# Mutating a minibinder against a putative zinc ribbon protein

The target was a putative zinc ribbon domain-containing protein from Pseudomonadota, possibly a single domain of a longer chain.

Target sequence: MRPIMSTQHCPSCGSCGFPMQATADFAGGNPNAAFCSTCADANGALKPFDEVLALNADYLAREQRIEPAAAQAMARALLLASPVWQKQGLHH

The binder was a helical protein of 91 residues.

Starting sequence: MLEGLSFEEAKKEFKKIVKEIDEKKSKLSEKERKEKILELIKSFLIAAKKNGESLAAAMEIIFGNLSPDFFKILLKNRKEFRELLDEVKAQ

Here is the predicted structure of the unmutated complex.
């Protein structure tokens, strides 16, 4: 059984919005990282948007048990809600 | 609440009700906001399915019209959201 932690107090990834609960969730295992290990490399730098989108969509498709097109729609909206991606001129 | 509407009508009502819930956020607990938004999403998904619309098309409308507060709520409650999706598929 996965340990139950209060997600209400976990920091959220500044890219995808997912709560970062365990040390491995943080980029480079750094608890001060702004982004999760999916969205950023070990140095804390964001990966390219298309890569981040593909990785998040794949995760959501498995987790939510939905087809790829629906997962991509969800992932794209979550990412574009974040200022870090909006500042790059990305939009729906 | 939205289940008997055409897809265009359901989209319009979805957007309206999201705005209404968001306007009341100072008066509603996070749990109450979660319950209201999940109920709304479920109703919209059923309406979309009855109208023959793809899940992708429905997801674009849902997530294109939620404020960041609702994204945070949904991401904290991904298990409940998955269960909601399973319920809609079973209908």
């Amino acid at each position: 059984m996965r340990p139950i932690m209060s997600t209400q107090h976990c920091p959220s990834c500044g890219s995808c919005g997912f709560p970062m609960q365990a040390t491995a969730d943080f980029a480079g295992g750094n608890p001060n990282a702004a982004f999760c290990s999916t969205c950023a490399d070990a140095n804390g730098a964001l990966k390219p948007f298309d890569e981040v989108l593909a990785l998040n969509a794949d995760y959501l498709a498995r987790e939510q048990r939905i087809e790829p097109a629906a997962a991509q729609a969800m992932a794209r909206a979550l990412l574009l809600a974040s200022p870090v991606w909006q500042k790059q001129g990305l939009h729906h | 609440m939205l289940e008997g509407l055409s897809f265009e009508e359901a989209k319009k009502e979805f957007k309206k009700i999201v705005k209404e819930i968001d306007e009341k956020k100072s008066k509603l607990s996070e749990k109450e906001r979660k319950e209201k938004i999940l109920e709304l999403i479920k109703s919209f998904l059923i309406a979309a399915k009855k109208n023959g619309e793809s899940l992708a098309a429905a997801m674009e409308i849902i997530f294109g019209n939620l404020s960041p507060d609702f994204f945070k709520i949904l991401l904290k409650n991904r298990k409940e959201f998955r269960e909601l999706l399973d319920e809609v598929k079973a209908q």

The site on the target comprised a nonpolar helical surface (A69, A70, A73, M74, A77, L78 and A81), a largely polar stretch from E63 to E67, and an N-terminal loop region bearing C10, G17, F18 and P19. The binder faced it with its third, fourth and fifth helices.

All structures were computed rather than measured, and each outcome came from comparing how a structure prediction model rated the interfaces. Every candidate was made from, and judged against, the parent sequence, meaning the best design up to that point.

## P68A+K76L

P68A+K76L left predicted affinity essentially unchanged and was not adopted. Binder position 68 made no lasting contact either way. In helix 4, K76 had grazed target Q8, whereas leucine rested against target T7 and P19, so the new contact brought no evident net benefit.

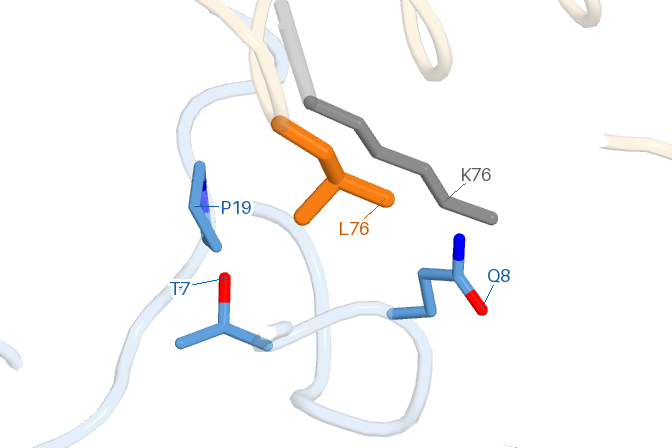
Binder K76L beside target T7, Q8 and P19, with the old side chain gray, the new one orange and target residues blue. The close-ups each come from a single predicted structure, whose polar contacts are dashed; the text goes by what most predictions agree on, which may be fewer bonds.

## E30I+R82G

With E30I+R82G, predicted affinity fell sharply, and the binder could not be placed reliably. Binder R82 had lain against target Q64 and R65 and formed backbone hydrogen bonds with E63 and Q64, while binder E30 had no persistent partner. Losing the arginine to helix-destabilizing glycine was the likelier cause, although neither mutation was tested alone.

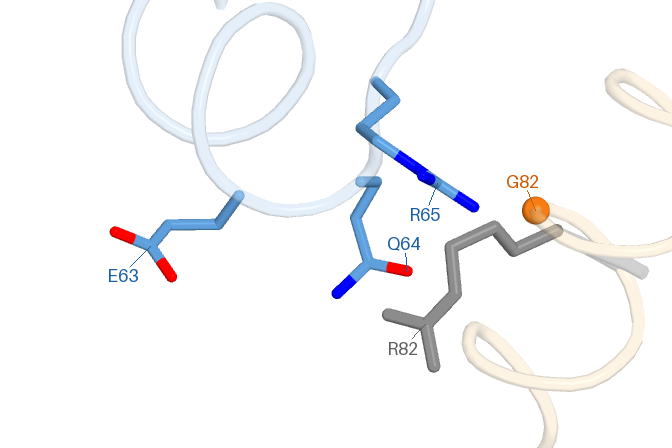
Binder R82G with target E63, Q64 and R65.

## K50R+K76F

K50R+K76F was predicted to improve binding and became the parent sequence. Binder position 50 stayed out of the interface, but F76 exchanged the lysine's slight touch on target Q8 for contact with C10 and P19. An aromatic ring can lie flat against proline, which may explain a gain not seen with leucine, though a contribution from R50 could not be excluded.

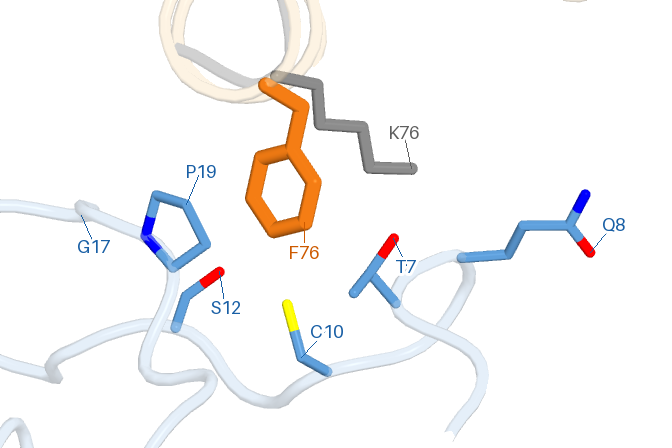
Binder K76F among target T7, Q8, C10, S12, G17 and P19.

## K12R+G64T

The modelled interaction was about as strong after K12R+G64T, and the parent sequence was kept. Binder position 12 engaged nothing on the target, and the new T64 in helix 3 only brushed target A77 and H92.

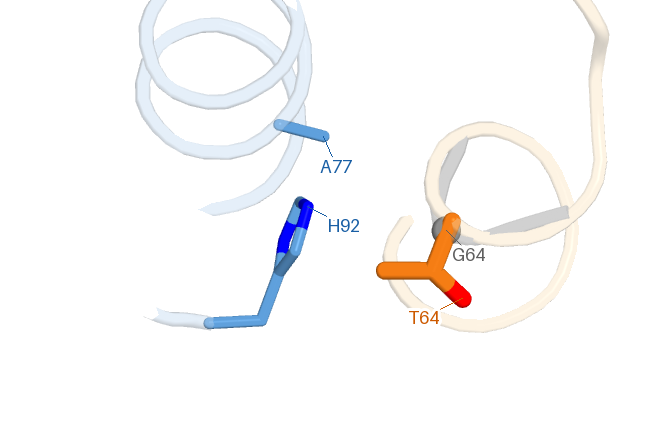
Binder G64T near target A77 and H92.

## R78L+K89E

R78L+K89E was predicted to impair binding. Leucine preserved the contact with target F18 and the backbone hydrogen bond with Q64, but could not replace the arginine's salt bridge to E63. Binder E89 also lacked the lysine's hydrogen bond to the backbone of target R65. Either polar loss could have contributed, despite a new hydrogen bond from binder R82 to target Q64.

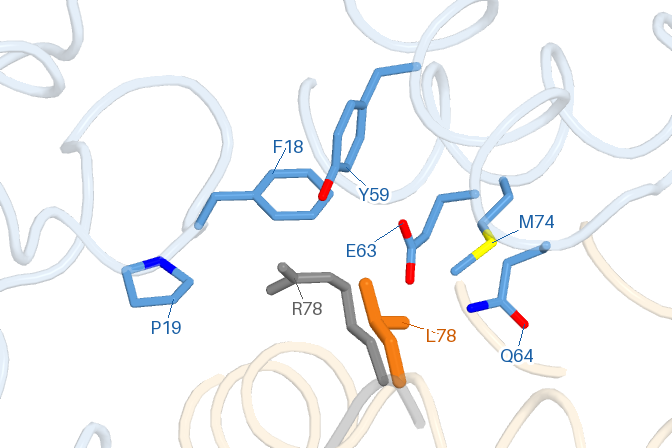
Binder R78L with target F18, P19, Y59, E63, Q64 and M74.

## L55F+R82D

Predicted affinity dropped steeply for L55F+R82D, and no dependable arrangement emerged. Binder L55 had nestled against target I66, E67 and A70, where a rigid ring might fit poorly. Aspartate in place of binder R82 would also bring negative charge toward target E63 without the arginine's hydrogen-bond donors.

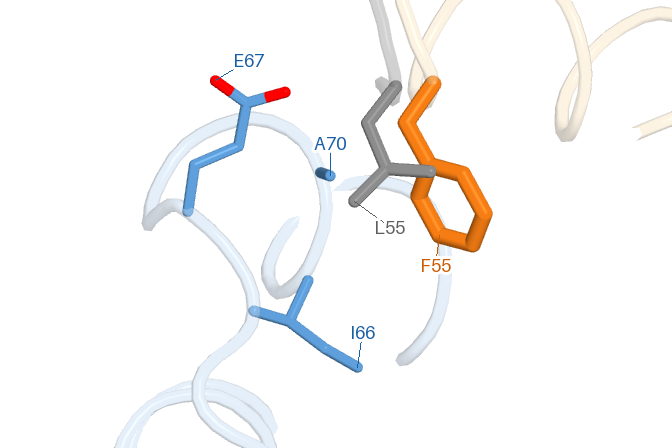
Binder L55F beside target I66, E67 and A70.

## L75I+F81W

L75I+F81W made the modelled interaction much weaker. Isoleucine retained target F18 and L78 as neighbours but lost G17. Tryptophan kept the contact with target M74 and added a hydrogen bond to Q64, yet binder R78 and R82 both lost their backbone hydrogen bonds with that glutamine. The larger ring may have disturbed an existing network.

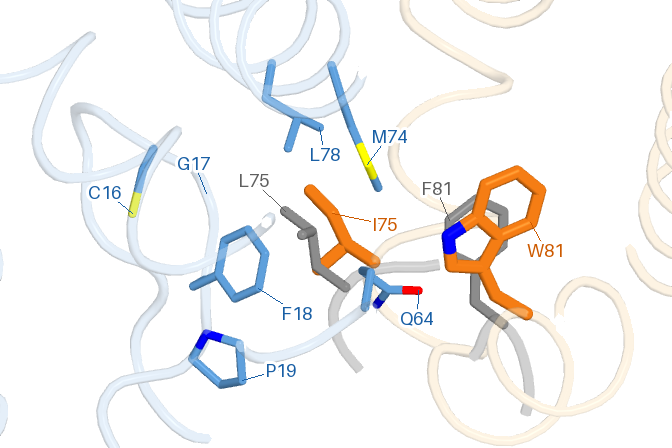
Binder L75I and F81W with target C16, G17, F18, P19, Q64, M74 and L78.

## L55F+R78V

L55F+R78V was predicted to diminish binding greatly. Binder F55 lost the leucine's contact with target I66, and V78 reached neither target F18 nor E63. The binder shifted, and its R82 and K89 lost hydrogen bonds with target Q64 and R65, respectively, suggesting that the disruption spread along helix 5.

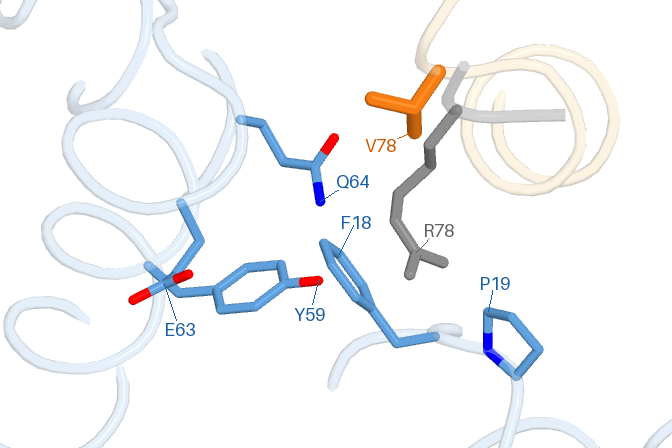
Binder R78V with target F18, P19, Y59, E63 and Q64.

## F71Y+R78E

A large fall in predicted affinity followed F71Y+R78E. Tyrosine lay against target L78 and A81, as phenylalanine had. Binder E78 hydrogen-bonded to target Y59, but gave up F18 and set a negative charge near E63. Turning a salt bridge into a repulsion was the more plausible cause.

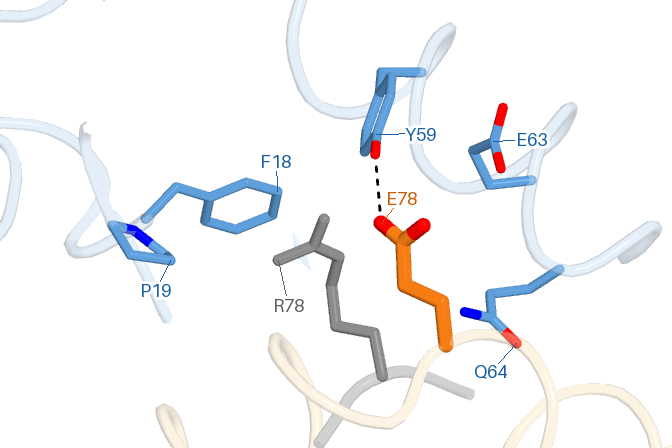
Binder R78E among target F18, P19, Y59, E63 and Q64.

## A56E+L75K

The modelled interaction became far weaker with A56E+L75K. Binder E56 kept the alanine's contact with target A69 but lost A70. K75 met the same target residues as leucine, G17, F18 and L78, but brought a charge into nonpolar surroundings. Shielding either new charge from water may have been costly.

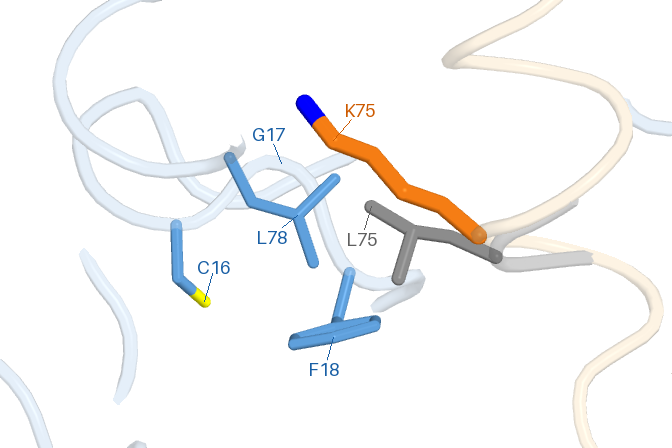
Binder L75K beside target C16, G17, F18 and L78.

## A56L+F76W

A56L+F76W was predicted to impair binding severely, leaving the binder's placement uncertain. Its A56 had sat against target A69 and A70, and its F76 against target C10 and P19. Both mutations added bulk, so crowding at either spot was possible.

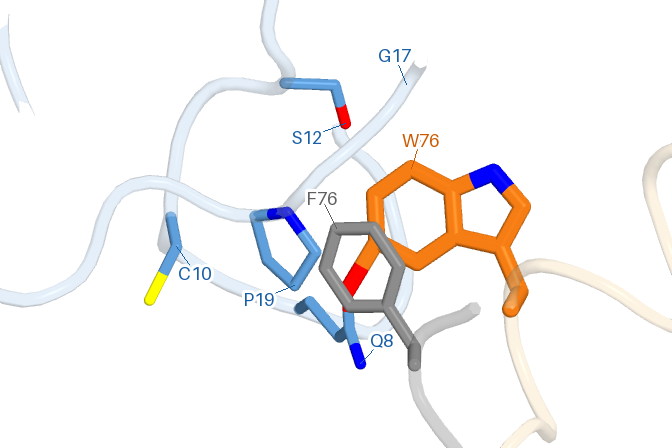
Binder F76W with target Q8, C10, S12, G17 and P19.

## F81S+L85S

F81S+L85S lowered predicted affinity drastically. Binder F81 had leaned on target M74, and L85 had lightly touched target Q64 and I66. Neither serine held a contact, and the binder adopted a different pose, suggesting that this nonpolar face of helix 5 helped to seat it.

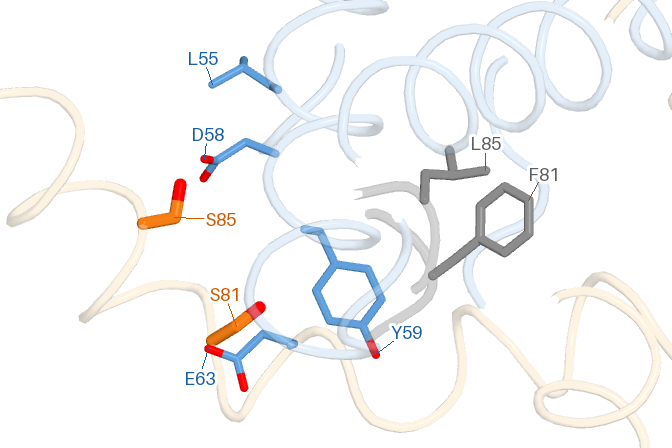
Binder F81S and L85S, with the old binder laid onto the new pose, and target L55, D58, Y59 and E63.

## M59N+R78I

For M59N+R78I, the modelled interaction was much weaker and its geometry unresolved. Binder M59 had skimmed target I66, A70 and A73, a surface with little to offer a polar amide. Isoleucine at binder position 78 could not form the salt bridge to target E63. The two effects could not be separated.

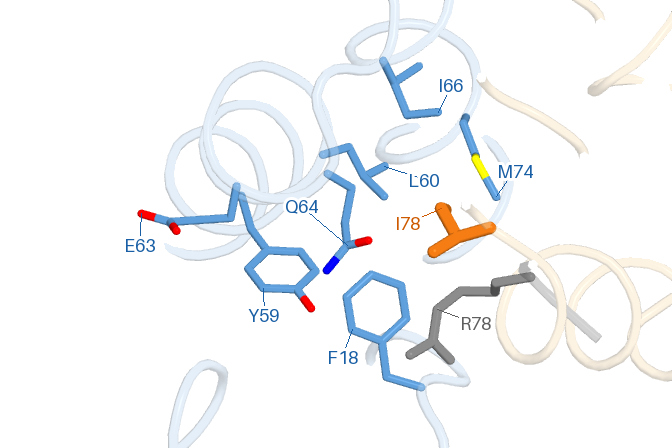
Binder R78I with target F18, Y59, L60, E63, Q64, I66 and M74.

## F71V+L85T

Predicted affinity fell with F71V+L85T. The smaller valine kept contact with target L78 but traded A81 for A77, while threonine remained as marginal as the leucine it replaced. Binder L55 also lost target E67, and binder F76 lost target P19, so the cost may have been spread across the interface.

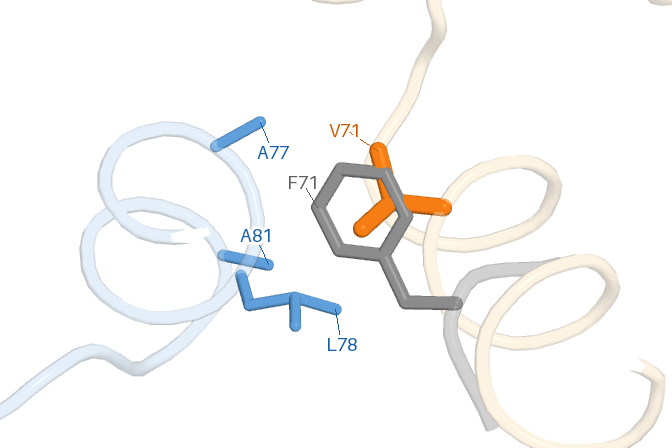
Binder F71V beside target A77, L78 and A81.

## E60Y+K72N

E60Y+K72N was predicted to diminish binding substantially. Tyrosine grazed target A73, as glutamate had, and also H92. Asparagine turned the lysine's faint contact with target S12 into a hydrogen bond. These contacts did not explain the loss.

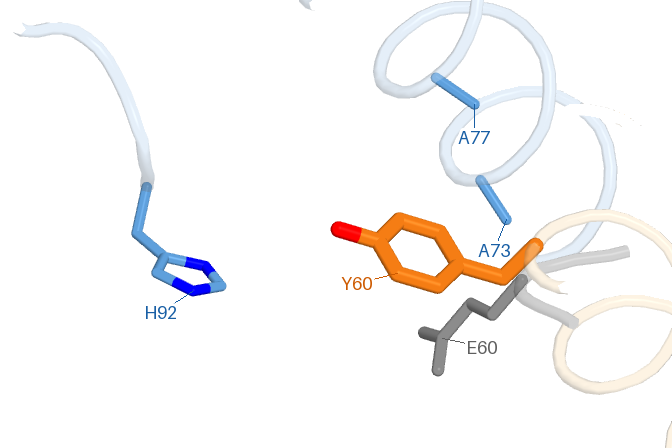
Binder E60Y near target A73, A77 and H92.

## E60L+D86A

E60L+D86A greatly weakened the modelled interaction. Leucine made fuller contact with target A73 than glutamate had. Binder D86, salt-bridged to target R65 in the starting design, had no stable partner in the parent sequence, and alanine gained none. The contacts offered no clear cause.

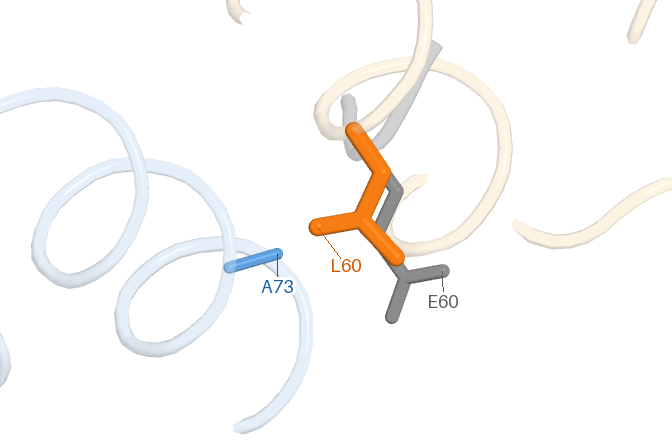
Binder E60L beside target A73.

## G64T+F71R

With G64T+F71R, predicted affinity rose sharply, and this candidate became the parent sequence. Binder T64 just reached target A77, which binder F63 ceased to contact, while R71 lay against target L78 and A81 like the phenylalanine before it. Because G64T had made little difference alongside K12R, F71R was the likelier source, alone or in concert with T64. Arginine can cover nonpolar surface with its hydrocarbon stem while leaving its charge in water, but the contacts did not account for so large a gain.

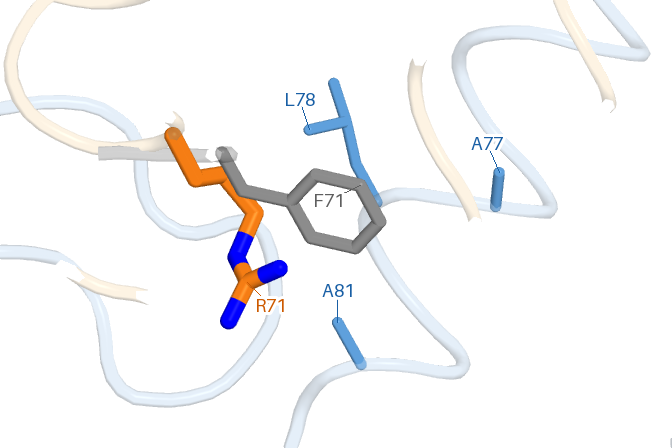
Binder F71R with target A77, L78 and A81.

## K31E+D86E

K31E+D86E had no appreciable effect on predicted binding and was not carried forward. Binder position 31 remained without a target partner, and the longer acid at position 86 made only glancing contact with target R65.

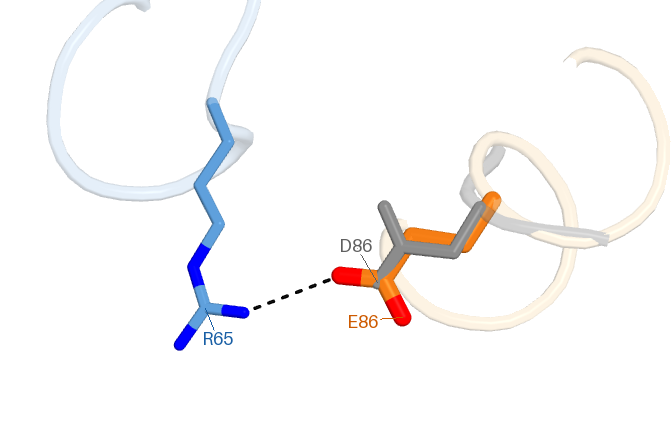
Binder D86E near target R65.

## L55R+F81W

L55R+F81W was predicted to impair binding heavily. Binder R55 gained a salt bridge to target E67 but lost I66, and W81 left target M74 for Q64. Binder A56, R71 and L75 also lost target A70, A81 and G17, respectively. The new charge pair apparently could not make up for the lost packing.

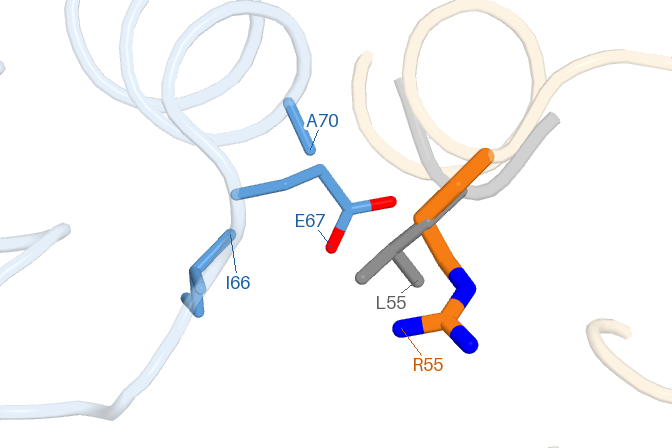
Binder L55R beside target I66, E67 and A70.

## The resulting design

The best design carried K50R+G64T+F71R+K76F. Its interface was modelled with confidence, and its predicted binding was far better than that of the starting design.

Final sequence: MLEGLSFEEAKKEFKKIVKEIDEKKSKLSEKERKEKILELIKSFLIAAKRNGESLAAAMEIIFTNLSPDFRKILLFNRKEFRELLDEVKAQ

In this complex, binder E30, K72 and F76 all reached target T7, with E30 hydrogen-bonding to it and also touching target S6.

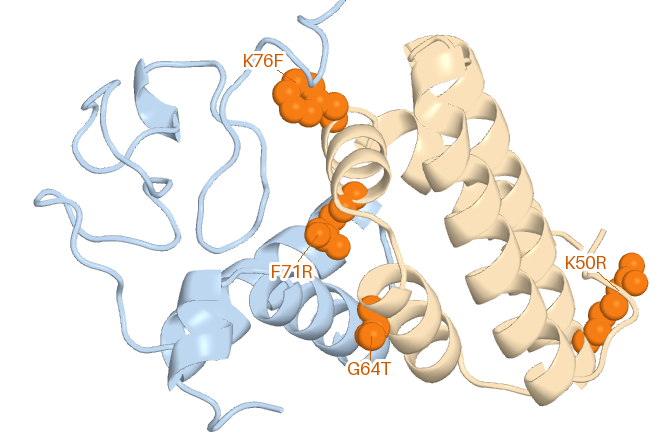
The whole final complex, with the target pale blue, the binder pale orange and side chains that differ from the start as orange spheres.

## What this target wants from a binder

The predictions favored closely fitted nonpolar side chains along the target's helical surface: leucine at binder position 55 against target I66 and A70, a small alanine at binder position 56, and binder M59, F63 and F81 around target M74. Over target L78 and A81, the preferred binder residue was R71, accompanied by T64. At the target's loop, binder L75 suited G17 and F18, and binder F76 suited C10 and P19.

The polar stretch favored long, basic side chains on binder helix 5. R78 combined contact with target F18 and a salt bridge to E63, while binder R82 and K89 hydrogen-bonded to the target backbone. Every candidate that replaced R78 or R82 had lower predicted affinity.

Since mutations came in pairs, individual preferences remained inferences. The predictions argued against losing those arginines, adding bulk or charge at binder positions 55 and 56, replacing L75, and putting tryptophan or serine at position 81. They also favored keeping binder E60, for reasons its contacts did not reveal. A new hydrogen bond or salt bridge was no assurance of better predicted binding when established contacts were lost with it.